# Nanobody substitutions against a Lactobacillus DUF3850 protein

The target was a DUF3850 domain-containing protein from Lactobacillus.

Target sequence: MEKKTRKVLEKPRGVHILKIQPEYFRAQAEGKKNFEIRKNDRNFNVGDELWLREYDPKAEAYTENSLVVKVTYITSYMQQKDYVVLGTKLEAFVCSRCHDECEPEETTKLSNGEYICDFCKFILKEDEQ

Starting nanobody, numbered sequentially: EVQLVESGGGLVQPGGSLRLSCAASGFTIRNYIMGWFRQAPGQEREFVALIVGSGSITDYSDSARGRFTISRDNAKNTVYLQMNSLKPEDTGVYFCAALDYGEDPLPENYEYWGQGTQVTVSS

The two are predicted to dock like this:
Amino acid sequence: MEKKTRKVLEKPRGVHILKIQPEYFRAQAEGKKNFEIRKNDRNFNVGDELWLREYDPKAEAYTENSLVVKVTYITSYMQQKDYVVLGTKLEAFVCSRCHDECEPEETTKLSNGEYICDFCKFILKEDEQ
Amino acid sequence: EVQLVESGGGLVQPGGSLRLSCAASGFTIRNYIMGWFRQAPGQEREFVALIVGSGSITDYSDSARGRFTISRDNAKNTVYLQMNSLKPEDTGVYFCAALDYGEDPLPENYEYWGQGTQVTVSS
């Protein structure tokens, strides 16, 4: 899209649903990666959110993990045709047990690789009795 | 038996509002991605909105964003679509659909569909 009017804050922000492979999911989750390089096959705008669903290509399946990042910057500078770099900021995890959005500081990574919210963590401790 | 039953459609003038409901039975919507789709005569069914979990994650088509709001009440096992500022282009049959959380949110992957409710926007 050549016009910039749809990039401005004229519309309520939505969520773009994207696959992310486990290595890159982990990097986003740990704060080591704050960008996404993607084909611009949709209308990305600063302020949009990306729902990054972890997808294991070997298992050909989504895991139960996902997270939400906010797009903070967009550039196509020196990218392959039709590709953009989206600057991102981690906003939330999606709990693998209850599927609710939870603040990163209220999220725990289990030894099995799951990310769960404080409520579901509390439930797990109750079930250990 | 799984059922999705839409209601709340009708005839409305341009600029008007409607609230659609989708009551589910035979499964709990909490563990599904719930969506609304619409189909005008002679056109393919198109995505309108989706909602995940307790309602924290939503997405909308470009035509719906800013005018429509999807919501859910897990206790009533019901999904809603509030449609404001309706235009003649919004005319069509609106379908509620459910997608297993583990699937891609593509129209062909939605497992359950309602029979639809007619929305007509005309002066």

All structures and effects on binding were computed from models of the complex, and none was measured.

## 1. Ile57Arg/Asp104Ile

In the starting binder, Ile57 (CDR2) lay against target Trp51 and Val68, while Asp104 (CDR3) packed against and hydrogen-bonded to target Tyr62. The mutant was predicted to impair binding severely. It could not be placed reliably, perhaps because a hydrophobic contact became charged and a polar one hydrophobic.

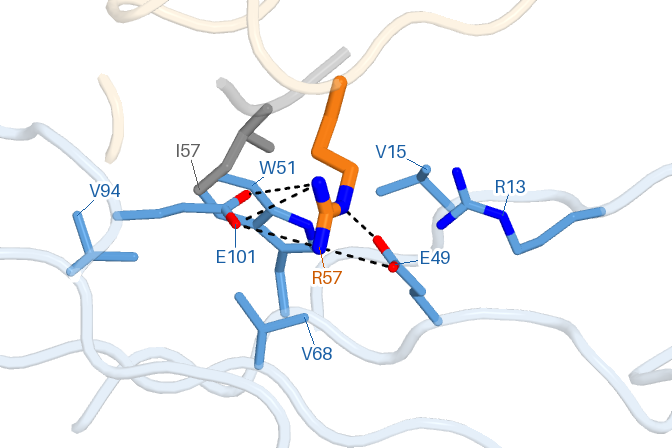
Ile57Arg near target Trp51 and Val68, with the old side chain gray, the new one orange and target residues blue. In every panel, a dashed line is a polar contact in that particular model; only those that persist from model to model count as bonds in the text.

## 2. Gly53Ile/Thr58Glu

In CDR2, Gly53 grazed target His99 and Asp100, and Thr58 grazed target Val15. Together the substitutions were expected to reduce affinity sharply. No dependable complex emerged; isoleucine may have been too bulky for the glycine's position.

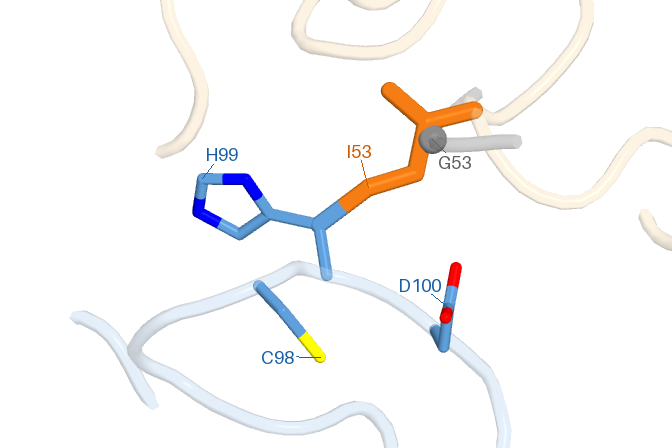
Gly53Ile with target Cys98, His99 and Asp100.

## 3. Tyr101Gln/Asp104Val

Tyr101 in CDR3 rested on target Trp51 and His99, with a hydrogen bond to Ser66 and a backbone one to Arg53. Binder Asp104 engaged target Tyr62. This mutant was a far poorer predicted binder. Its placement was uncertain, plausibly reflecting the loss of both aromatic packing and a hydrogen-bonding carboxylate.

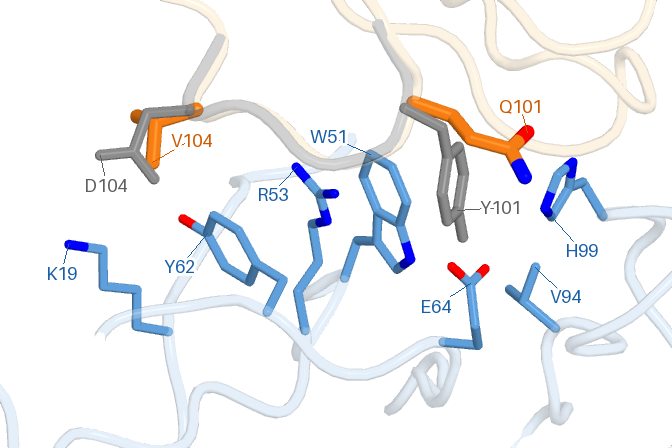
Tyr101Gln/Asp104Val laid onto the earlier pose, with target Trp51, Tyr62 and His99.

## 4. Asp104Tyr/Pro105Asp

The binder's Asp104 bonded to target Tyr62, whereas neighboring Pro105 only brushed target Arg53. Replacing both was expected to hurt considerably, and the starting design remained the running best. No reliable binding mode was found. Added bulk at 104 or loss of proline's rigidity could have disturbed CDR3.

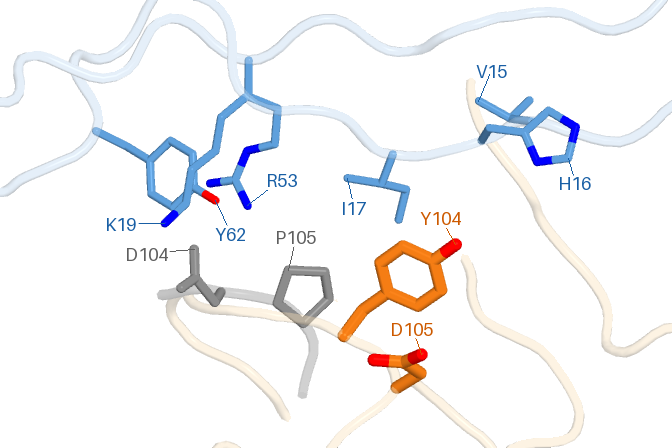
Asp104Tyr/Pro105Asp laid onto the earlier pose, with target Ile17, Lys19, Arg53 and Tyr62.

## 5. Ser54Gly/Asp59Ser

In CDR2, Ser54 made a backbone hydrogen bond to target Asp100, and Asp59 scarcely reached target Val15. The pair was predicted to improve binding, and the mutant became the running best. Ser59 hydrogen-bonded to the backbone of target Val15, while Gly54 only skimmed target His99 and Asp100. A neutral residue may suit the surroundings of Val15 better than a carboxylate, though neither substitution was tested alone.

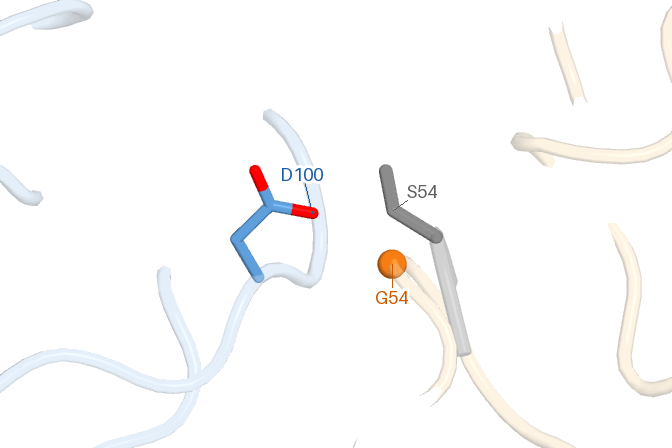
Ser54Gly with target Asp100.

## 6. Thr58Arg/Gly102Leu

Thr58 in CDR2 made marginal contact with target Val15, as did Gly102 in CDR3 with target Arg53 and Tyr62. The substitutions were expected to enhance affinity greatly, and both were carried forward. Leu102 packed against target Glu64, Arg58 remained peripheral, and binder Ile57 lost its contact with target Val68. Leucine may have added buried surface or restrained the loop, but its share could not be separated from arginine's.

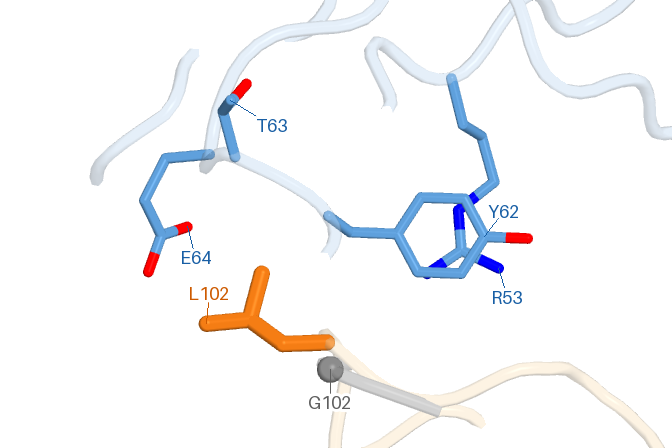
Gly102Leu with target Arg53, Tyr62, Thr63 and Glu64.

## 7. Ser59Arg/Asp104Trp

In the running best, Ser59 bonded to the backbone of target Val15, and Asp104 formed a salt bridge with target Lys19 besides engaging Tyr62. This mutant was predicted to be very harmful to binding. It had no trustworthy orientation on the target, possibly because large side chains crowded both sites and the salt bridge could no longer form.

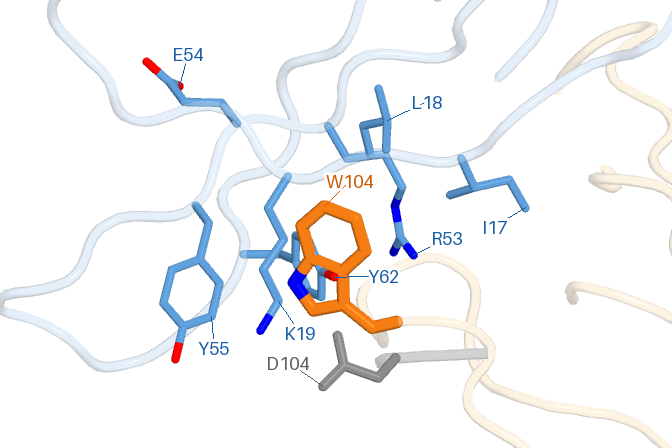
Asp104Trp laid onto the earlier pose, with target Lys19, Arg53 and Tyr62.

## 8. Ser56His/Glu103Ile

Ser56 in CDR2 sat against target Glu101, and Glu103 in CDR3 made a backbone hydrogen bond to target Arg53. A much poorer predicted binder resulted. His56 additionally reached target Thr5, Arg6 and Val8, bonding to the Arg6 backbone. Binder Arg30 gained contact with target Cys98, and Asn31 and Gly54 with target His99. Ile103, however, lost the bond to Arg53, which may have outweighed these gains.

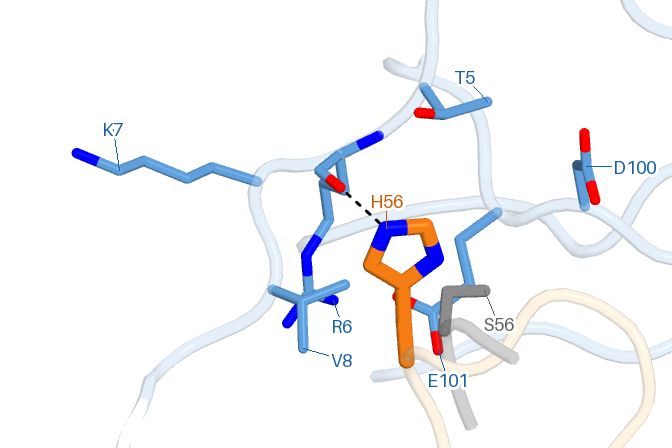
Ser56His with target Thr5, Arg6, Val8 and Glu101.

## 9. Arg30Val/Val52Met

Arg30 in CDR1 formed a salt bridge with target Asp100, and Val52 in CDR2 leaned on target Trp51. The substitutions were expected to reduce affinity substantially. The complex could not be modelled with confidence; the missing charge or a longer side chain against the tryptophan could have been responsible.

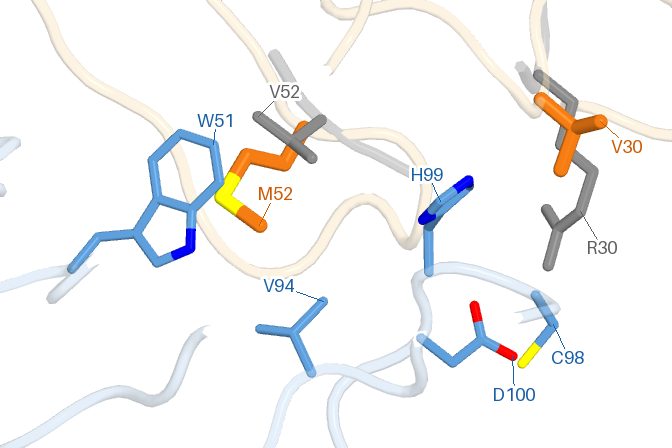
Arg30Val/Val52Met with target Trp51, His99 and Asp100.

## 10. Leu50Val/Leu102Phe

Leu50 in CDR2 contacted target Ile17, and Leu102 in CDR3 contacted target Glu64. This pair was predicted to impair binding markedly. The shorter Val50 hardly reached Ile17, and Phe102 moved to target Thr63. Poorer fit at either site may have counted for more than binder Gly54's new backbone bond with target His99 and Ile57's restored packing on target Val68.

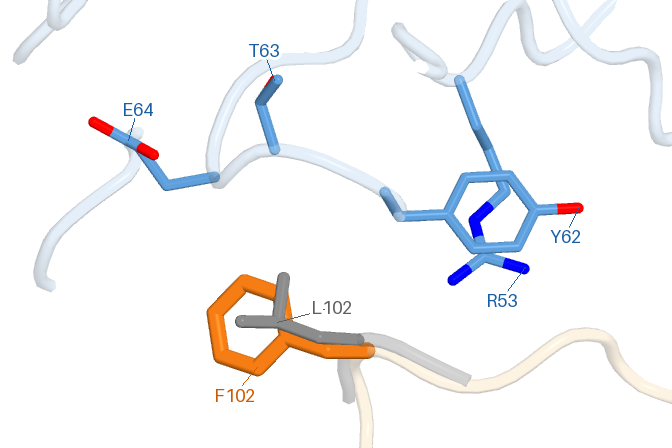
Leu102Phe with target Tyr62, Thr63 and Glu64.

## 11. Tyr101Asp

Binder Tyr101 packed against target Trp51 and His99 and made a backbone hydrogen bond to Arg53. On its own, this substitution was expected to hurt severely. No credible pose remained, suggesting that a small, charged side chain could not replace the ring on this aromatic surface.

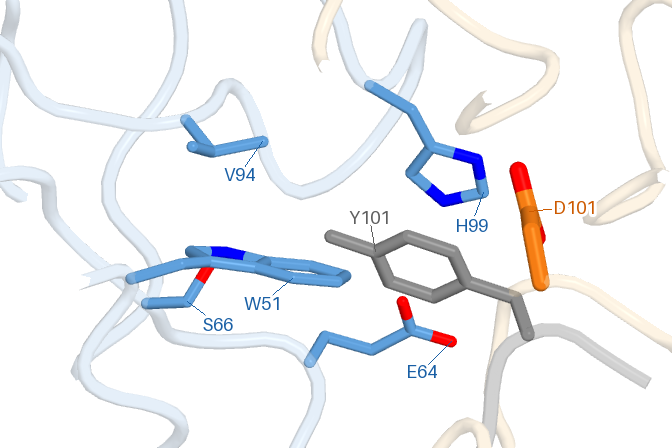
Tyr101Asp laid onto the earlier pose, with target Trp51, Ser66 and His99.

## 12. Arg58Ile/Leu102Trp

The binder's Arg58 lightly touched target Val15, while Leu102 lay against target Glu64. The mutant was a far poorer predicted binder than the running best. Trp102 still met Glu64, but the nanobody shifted, Ile58 had no consistent contact, and Gly54 lost a backbone hydrogen bond that it made to target Asp100 in the running best. Like phenylalanine, tryptophan may have been too large here, although neither was tested alone.

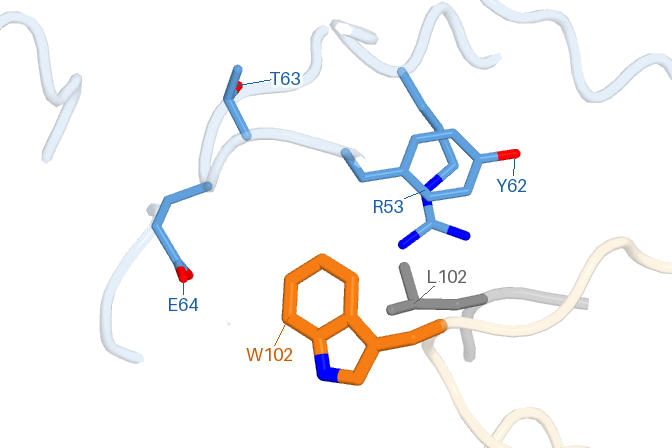
Leu102Trp with target Tyr62, Thr63 and Glu64, the old binder laid onto the new pose.

## 13. Glu103Asp/Asp104Gly

In CDR3, Glu103 made a backbone bond to target Arg53, and Asp104 held target Lys19 and Tyr62. The change was predicted to be highly harmful. Asp103 kept the backbone bond, but Gly104 merely grazed target Arg53 and Tyr62. Losing the salt bridge and hydrogen bond at 104 was therefore the likelier cause.

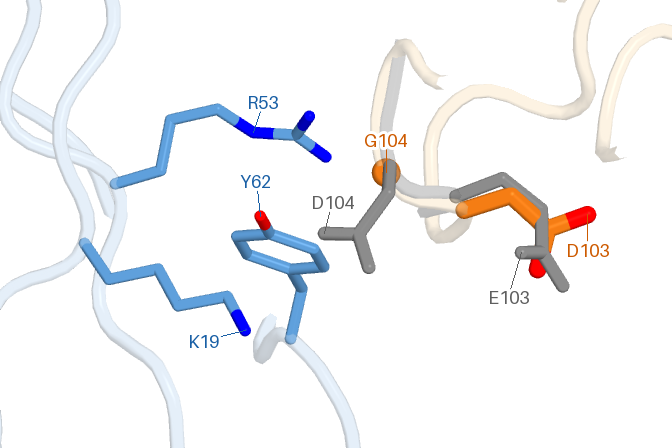
Glu103Asp/Asp104Gly with target Lys19, Arg53 and Tyr62.

## 14. Ser59Val

Ser59 in CDR2 hydrogen-bonded to the backbone of target Val15. Valine was expected to enhance affinity, and this mutant became the running best. Val59 packed against target Val15 and Ile17, while binder Leu50 lost its hold on Ile17. Framework residues Asp62 and Arg65 gained backbone hydrogen bonds to target Lys11 and Pro12, respectively, although Arg65 approached the like charge of Lys11. Covering the hydrophobic strand residues, along with these framework contacts, probably repaid the lost serine bond.

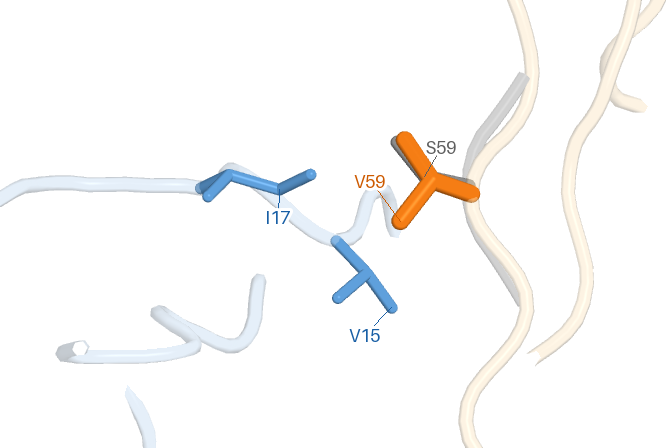
Ser59Val with target Val15 and Ile17.

## 15. Tyr101Pro/Asp104Asn

Binder Tyr101 engaged target Trp51, His99 and Arg53, and Asp104 engaged target Lys19 and Tyr62. The substitutions were predicted to impair binding greatly and were not kept. Pro101 retained only the backbone bond to Arg53, Asn104 retained only the packing on Tyr62, and binder Pro105 came away from target Ile17. The remaining contacts apparently could not compensate for the missing ring and charge.

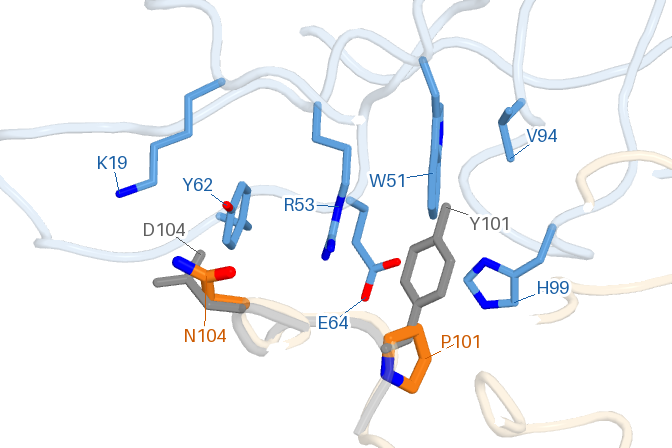
Tyr101Pro/Asp104Asn with target Lys19, Trp51, Arg53, Tyr62 and His99.

## Final design and target preferences

The best design in the series carried Ser54Gly/Thr58Arg/Asp59Val/Gly102Leu. It was a far better predicted binder than the start, with a confidently modelled interface.

Final sequence: EVQLVESGGGLVQPGGSLRLSCAASGFTIRNYIMGWFRQAPGQEREFVALIVGGGSIRVYSDSARGRFTISRDNAKNTVYLQMNSLKPEDTGVYFCAALDYLEDPLPENYEYWGQGTQVTVSS

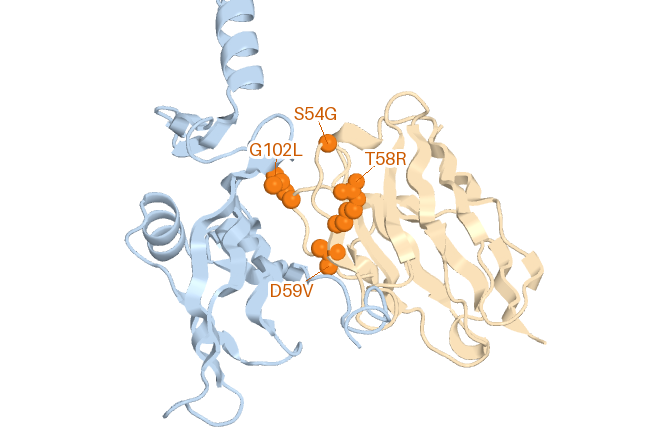
The final complex, with the target pale blue, the binder pale orange and side chains that differ from the start as orange spheres.

In CDR3, the predictions favored tyrosine at binder position 101 against target Trp51 and His99, backbone bonds from 101 and 103 to target Arg53, leucine at 102 against target Glu64, and aspartate at 104 facing target Lys19 and Tyr62. In CDR2, they favored aliphatic side chains: Val52 and Ile57 on target Trp51, and Val59 on target Val15 and Ile17.

They disfavored replacing Tyr101 or Asp104, placing large aromatics at 102, and introducing arginine at 57 or 59. Extra peripheral contacts did not rescue mutants that weakened the existing ones. Only the preferences at 59 and 101 rested on single substitutions; the others were inferred from paired changes.